A protein surface that mixes exposed hydrocarbon with charged groups poses a double problem: a binder has to cover the greasy parts without stranding the charges away from water. The site considered here, on a DUF1493 family protein from Pseudomonas, was such a surface, built mostly from helices. The binder was a nanobody of 124 residues. All structures and effects on binding below came from computer prediction, and none from a laboratory experiment.

Target sequence: MSLKTAINLDLGCDGADAEQLMQELEELFVIDFIDYDAYRYFQPEGYDVFLKRRAKGRGDKIPLTIGMLYQAIKAKRWDTQELESL

Starting nanobody: QVQLQESGGGLVQAGESLRLSCAASGGTGYIIAMGWFRQAPGKEREFVASIDTFDDYTYAMDFVKGRFTISRDNSKNTLYLQMNSLKPEDTAVYYCAALYLSPSGSSSAVSRYWGQGTQVTVSS

This is the structural model for those sequences.
Amino acid sequence: MSLKTAINLDLGCDGADAEQLMQELEELFVIDFIDYDAYRYFQPEGYDVFLKRRAKGRGDKIPLTIGMLYQAIKAKRWDTQELESL
Amino acid sequence: QVQLQESGGGLVQAGESLRLSCAASGGTGYIIAMGWFRQAPGKEREFVASIDTFDDYTYAMDFVKGRFTISRDNSKNTLYLQMNSLKPEDTAVYYCAALYLSPSGSSSAVSRYWGQGTQVTVSS
């Protein structure tokens, strides 16, 4: 497992797994998740034609990497623009 | 399956120090963070301190800040809690915890593992 490993694309985590992960990290570290948008990384509970219009290349999911998690821990917040530029 | 084993607890006088250890085994390369929790009699379990497994960034609650130091060894298989200036209110069972990400898309992707606990008793 490396900093480039994507929990959603490489490890098969779904939105519920990620929600649990964020809750665990919030308990262990002080992290503000107000900017976190799960729909950037995970599909909702079913297929949604409206969301399909946002697809880019290999599907509609941005990688949620291990490196993003560690940077959020150090920054004490989830900043989508900053984390996705890693 | 990750297994955690705490040690180093005991009976000490107020003002003394103890060092707790937690040995981790089984799938340790997938642990992304570790921490110490404690539970005093009649109270809920409470978070004490944590460390990430990438670059050892740490966080500790204010009630132990300056007295307790969390660390890991270079093998990254053992977690420590150095407890200085112990007070009777630090008396509790101390638990090691690890946050684990599954290496494959099997049943549970995120898990928290617990040790069995080690008793710390501080007499006045």
């Amino acid at each position: 497992m490396s900093l480039k490993t994507a929990i959603n694309l490489d490890l098969g985590c779904d939105g519920a797994d990620a929600e649990q992960l964020m809750q665990e990290l919030e308990e262990l570290f002080v992290i503000d998740f107000i900017d976190y948008d799960a729909y950037r990384y995970f599909q909702p509970e079913g297929y949604d034609v409206f969301l399909k219009r946002r697809a880019k290349g290999r599907g509609d999911k941005i990688p949620l990497t291990i490196g993003m998690l560690y940077q959020a821990i150090k920054a004490k917040r989830w900043d989508t623009q900053e984390l996705e530029s890693l | 399956q990750v297994q955690l084993q705490e040690s180093g607890g005991g009976l000490v006088q107020a003002g003394e120090s103890l060092r707790l250890s937690c040995a981790a085994s089984g799938g340790t390369g997938y642990i992304i963070a570790m921490g110490w929790f404690r539970q005093a009699p009649g109270k809920e379990r409470e978070f004490v301190a944590s460390i990430d497994t990438f670059d050892d960034y740490t966080y500790a609650m204010d009630f132990v800040k300056g007295r307790f130091t969390i660390s890991r060894d270079n093998s990254k298989n053992t977690l420590y809690l150095q407890m200085n200036s112990l007070k009777p209110e630090d008396t509790a069972v101390y638990y090691c915890a690890a946050l684990y990400l599954s290496p494959s898309g099997s049943s549970s992707a995120v898990s928290r593992y617990w040790g069995q606990g080690t008793q710390v008793t501080v007499s006045s």

Residues are numbered sequentially along each chain, not by an antibody scheme. In the starting model, the binder's CDR1 and CDR2 lay around target F29 and Y70, two framework phenylalanines covered target L28, and CDR3 ran along the target from L11 to L28. Each step made changes to the binder and was compared with the template, the best design up to then.

Step 1 was S50L+G105Q. S50, in CDR2, had hydrogen-bonded to the backbone of target L28 and touched L28 and F29, while G105, in CDR3, only grazed target L11. After these changes, predicted affinity was much lower. The model could not place the binder reliably, so there were no new contacts to read. Leucine is larger than serine and cannot make its side-chain hydrogen bond, and glutamine restricts a backbone more than glycine does. Either could have been responsible.

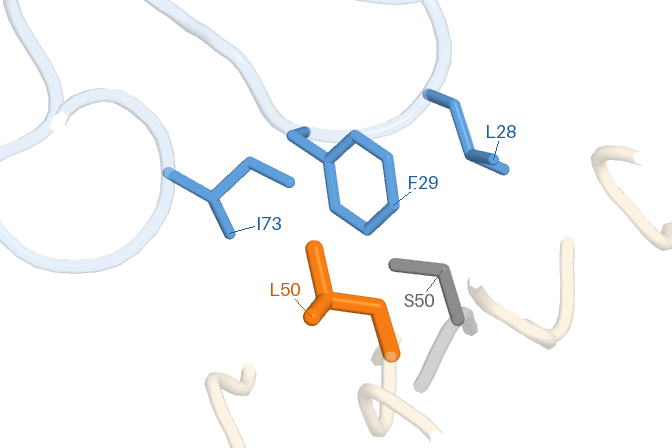
S50L near target L28, F29 and I73, with the old side chain gray, the new one orange and target residues blue, as in all the close-ups. These views use one predicted model apiece and draw its polar contacts as dashes; the text follows the consensus of the predictions, so the two can differ.

Step 2 tried I51Y+D55F in CDR2. I51 had scarcely reached target F29, and D55 had formed a salt bridge with target K74. Modelled binding fell far below the template's. Y51 still hardly met the target, F55 traded the salt bridge for contact with target Y70, and binder Y57 lost touch with K74. The missing charge pair was one possible cause; another was that a bulky ring at 51 disturbed the nanobody's own packing.

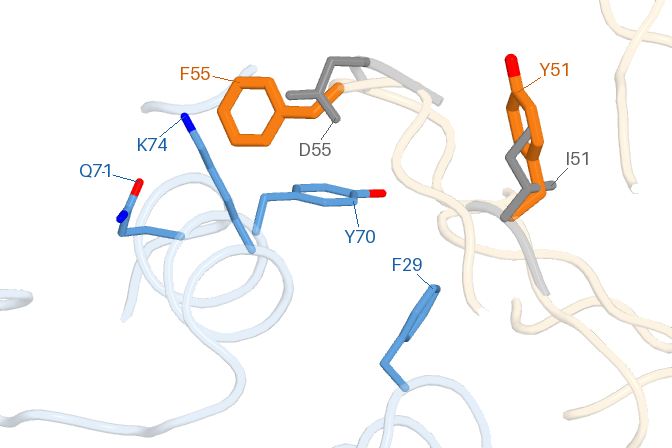
D55F and I51Y with target F29, Y70, Q71 and K74.

Step 3 was A33V+Y59W. A33, in CDR1, had rested against target F29, and Y59, in CDR2, against target F29 and V30. In the prediction, this binder held the target about as well as the template. V33 reached target L28 as well and W59 kept the old partners, but binder L99 lost target L25 and L28. The added bulk seemed to redistribute contact without improving the fit.

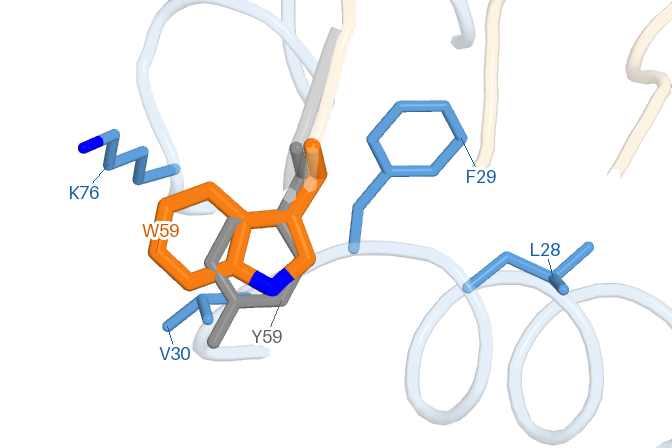
Y59W beside target L28, F29, V30 and K76.

Step 4, D55Y+Y59F, replaced the salt bridge partner of target K74 and removed the hydroxyl from the ring covering target F29 and V30. The variant showed essentially unchanged computed binding. F59 kept both neighbours, while Y55 lay against target Y70 and binder Y30 gained contacts with target I66 and Y70. The salt bridge was evidently replaceable here, which shifted suspicion for step 2 toward I51Y. The starting design remained the template.

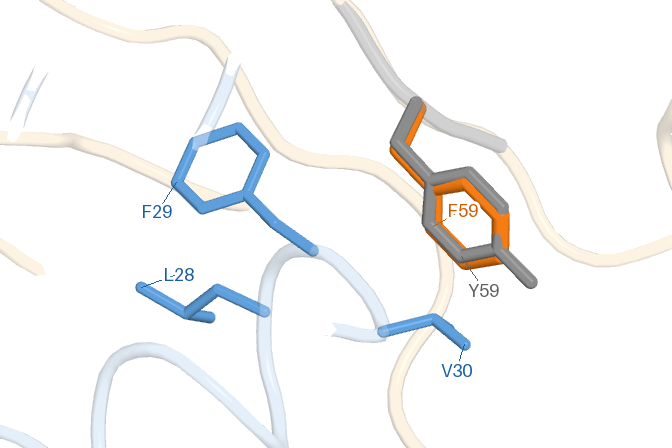
Y59F beside target L28, F29 and V30.

Step 5 was I32L+S104A. I32, in CDR1, had offered only a backbone hydrogen bond to target Y70, and S104, in CDR3, had brushed target L11. Predicted affinity improved, and this design became the template. L32 kept the hydrogen bond and added contact with target L25, L69 and Y70, while A104 settled against L11. Binder Y30 also engaged target I66 and Y70, hydrogen-bonding to the latter. Leucine branches farther from the backbone than isoleucine, which may have suited this hydrophobic patch, and alanine is a less polar neighbour for L11. The two contributions could not be separated.

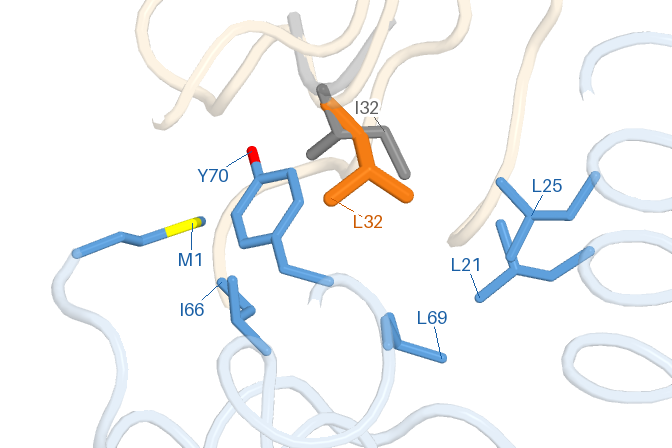
I32L among target M1, L21, L25, I66, L69 and Y70.

Step 6, I51P+D55Y, again altered the residue on the fringe of target F29 and the aspartate paired with target K74. After these changes, expected affinity was far lower, and no dependable binding arrangement emerged. Since D55Y had been tolerated in step 4, the proline was the likelier cause. It removes a backbone NH and may have distorted the strand leading into CDR2.

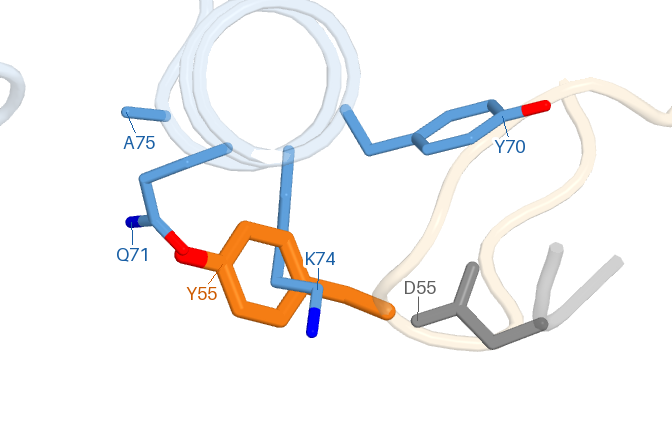
D55Y, overlaid on the template's pose, with target Y70, Q71, K74 and A75.

Step 7 was D52T+F54Y, both in CDR2. D52 had touched target Y70, and F54 had touched target L3 and Y70. Modelled binding rose above the template's, and both changes were carried forward. T52 contacted target F29, Y70 and I73, and Y54 kept the same partners as before, although binder L32 lost target L69. Threonine plausibly suited this nonpolar cluster because it supplies a methyl group and avoids the cost of drawing a carboxylate out of water.

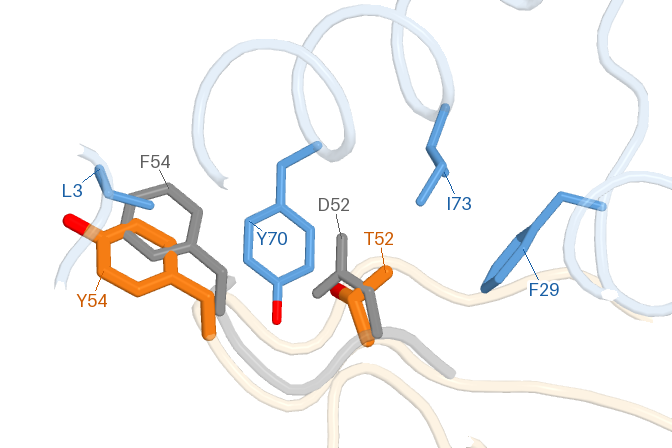
D52T and F54Y with target L3, F29, Y70 and I73.

Step 8 tried L32Y+S102Y. In the current template, L32 met target Y70 through both side chain and backbone, and S102, in CDR3, skimmed target L11. This binder was predicted to hold the target less well. Y32 reached target L25, I66, Y70 and I73 and added hydrogen bonds to the target backbone, whereas Y102 remained peripheral. However, binder F37 lost target E27, and binder L99 lost target L28. The large ring at 32 may have bought local contacts at the expense of the wider fit.

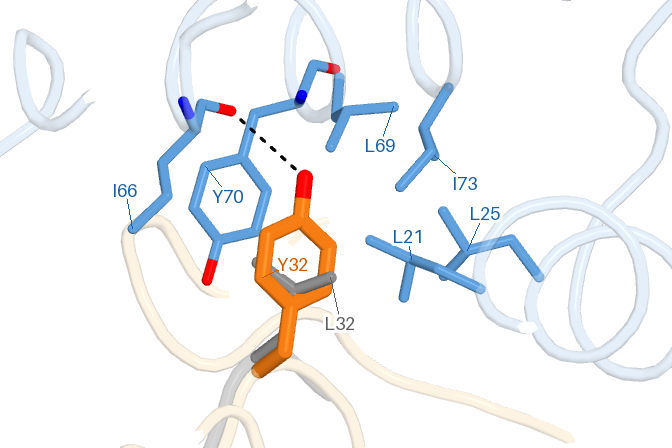
L32Y among target L21, L25, I66, L69, Y70 and I73.

Step 9 was Y54F+L99V. Y54 had lain against target L3 and Y70, and L99, in CDR3, had spanned target L21, E24, L25 and L28. The variant showed about the same computed binding, so the template stayed. F54 kept both partners, suggesting that the hydroxyl mattered little. V99 retained only E24, but binder L32 picked up target L25 and binder L101 picked up target L11, which perhaps compensated for the shorter side chain.

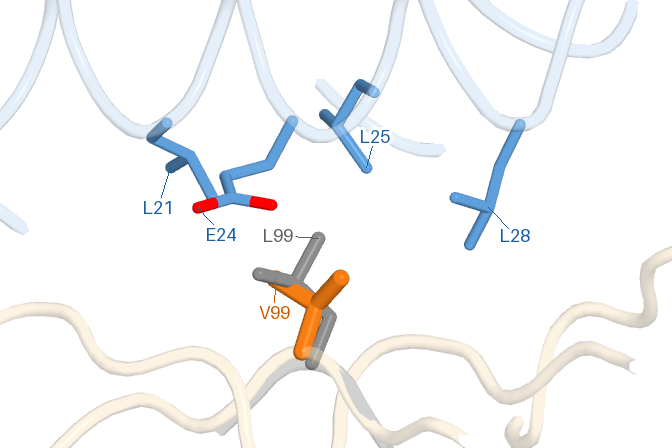
L99V facing target L21, E24, L25 and L28.

Step 10, T52D+Y54I, changed the threonine among target F29, Y70 and I73 and the ring against target L3 and Y70. Predicted affinity was reduced. D52 touched only Y70, I54 preserved its predecessor's partners, and binder Y57 lost target K74. Together with steps 7 and 9, this pointed to threonine at 52 as the useful feature, though it was never tested alone.

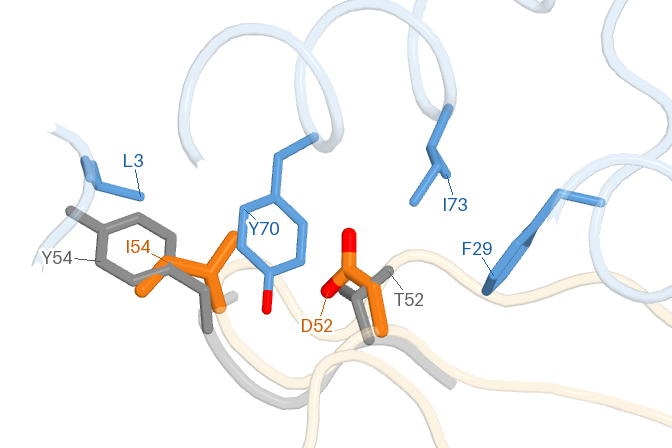
T52D and Y54I with target L3, F29, Y70 and I73.

Step 11 was S107G+A109P in CDR3. S107 had made no lasting contact with the target, and A109 had sat against target C13 and D17. After these changes, expected affinity was about the same. G107 stayed clear of the target and P109 kept both neighbours. The loop apparently accommodated a compact ring at 109 without profiting from it.

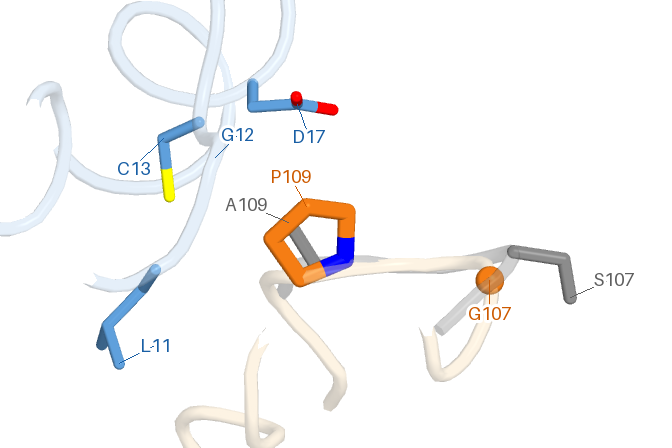
A109P and S107G near target L11, G12, C13 and D17.

Step 12, L99K+A109Y, replaced the leucine spanning target L21, E24, L25 and L28 and the alanine beside target C13 and D17. Modelled binding dropped far below the template's. K99 formed a salt bridge with E24 and still touched L21, but left the other two leucines, and Y109 moved to target L11. The binder shifted position, and its V110 lost a backbone hydrogen bond to target Q20. Given that valine at 99 and proline at 109 had been tolerated, the likely trouble was charge among the leucines, bulk at 109, or both.

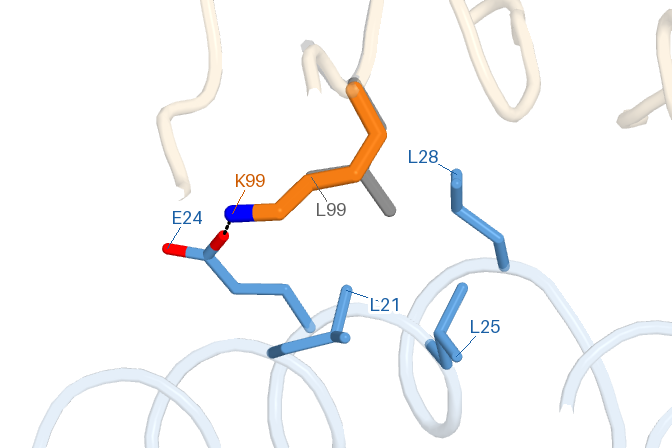
L99K facing target L21, E24, L25 and L28.

Step 13 was Y30H+Y54N. Y30, in CDR1, had touched target M1, I66 and Y70 and hydrogen-bonded to Y70, while Y54 had covered target L3 and Y70. In the prediction, this binder held the target about as well as the template. H30 preserved the hydrogen bond and the contacts with M1 and I66, and N54 kept Y70 but not L3. Histidine seemed an adequate polar ring at 30, and position 54 apparently did not need a ring at all.

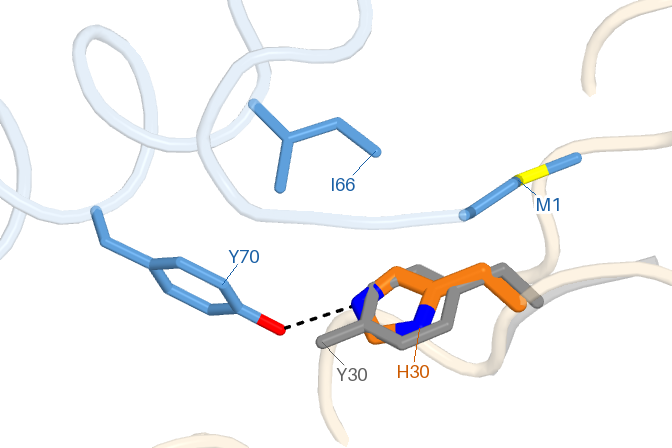
Y30H beside target M1, I66 and Y70.

Step 14 tried L32I+Y57D. L32 had lain against target Y70, and Y57, in CDR2, had stretched across target F29, I73 and K74. The variant showed poorer computed binding. I32 kept only the backbone hydrogen bond, D57 hardly reached its three neighbours, and binder Y30 let go of target I66 and Y70. New contacts from CDR3 to target L11 and G12 did not make up the difference. Both changes probably thinned the hydrophobic cover, and aspartate formed no salt bridge with K74 in return.

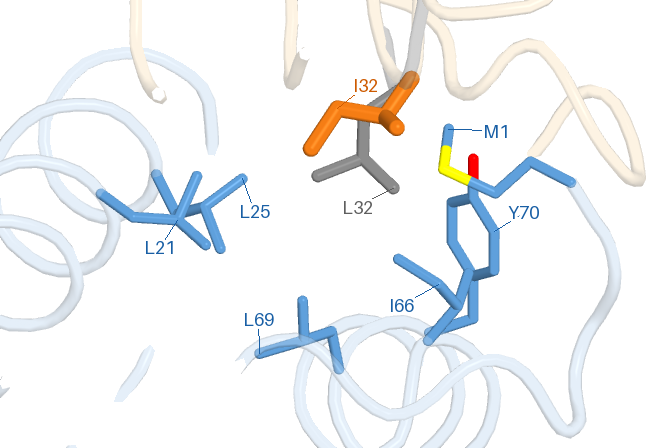
L32I among target M1, L21, L25, I66, L69 and Y70.

Step 15 was S102A+A109P. S102 had been at the margin of target L11, and A109 next to target C13 and D17. Predicted affinity was essentially unchanged. A102 only grazed target M1 and L11, P109 kept the same partners, and binder A104 lost its contact with L11. As in step 11, modest changes along this part of CDR3 appeared to matter little.

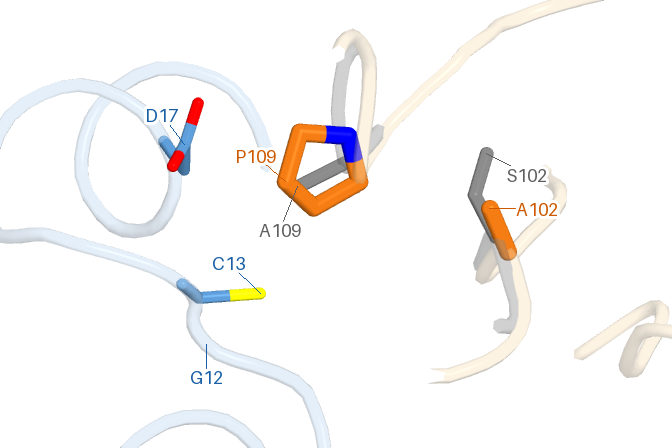
A109P and S102A near target G12, C13 and D17.

Step 16 was Y57W+L101R. Y57 had covered target F29, I73 and K74, and L101, in CDR3, had nestled against target L21 and I66. After these changes, expected affinity was much lower, and the model found no trustworthy placement for the binder. Arginine between two aliphatic residues would be costly, and tryptophan might have crowded position 57, but there were no contacts to decide between these explanations.

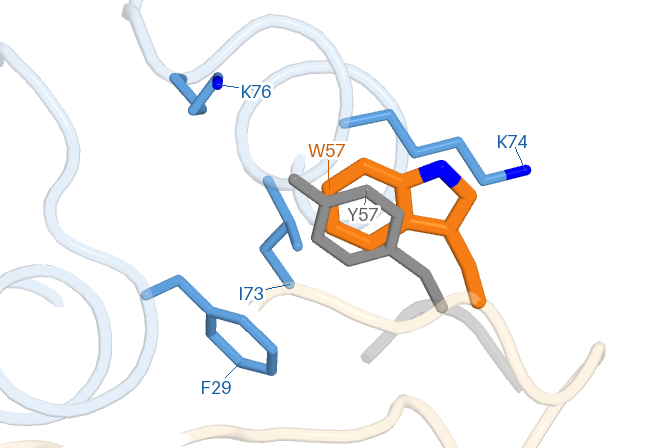
Y57W with target F29, I73, K74 and K76.

The best design overall was therefore the template from step 7, carrying I32L+D52T+F54Y+S104A. It was predicted to bind better than the starting nanobody, and its interface was modelled with confidence.

Final nanobody: QVQLQESGGGLVQAGESLRLSCAASGGTGYILAMGWFRQAPGKEREFVASITTYDDYTYAMDFVKGRFTISRDNSKNTLYLQMNSLKPEDTAVYYCAALYLSPAGSSSAVSRYWGQGTQVTVSS

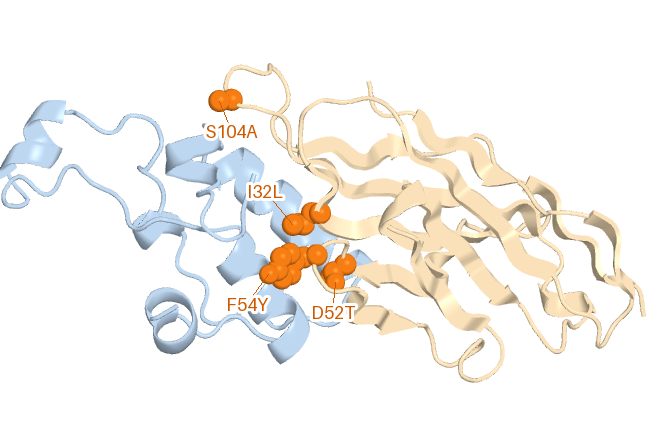
The whole final complex, with the target pale blue, the binder pale orange and the side chains that differ from the start as orange spheres.

Taken together, the predictions favored close, uncharged cover for the target's hydrophobic surface, with the caution that every change was tested as part of a pair. Around target F29, I66, Y70 and I73, they favored binder leucine at 32, threonine at 52, tyrosine at 57 and a hydrogen-bonding ring at 30. Against the target's leucines, they favored aliphatic side chains at binder 99 and 101 and a small one at 104. Binder 54, 55 and 59 were more permissive.

The preferred model also kept features that were never varied: binder F37 and F47 over target L28, the hydrogen bonds from binder T53 to target Y70 and from binder V110 to target Q20, and the salt bridges from binder R112 to target E24 and E27. The predictions argued for leaving binder S50, I51 and G105 alone, and for avoiding charge at 52, 57, 99 and 101 and large rings at 32 and 109.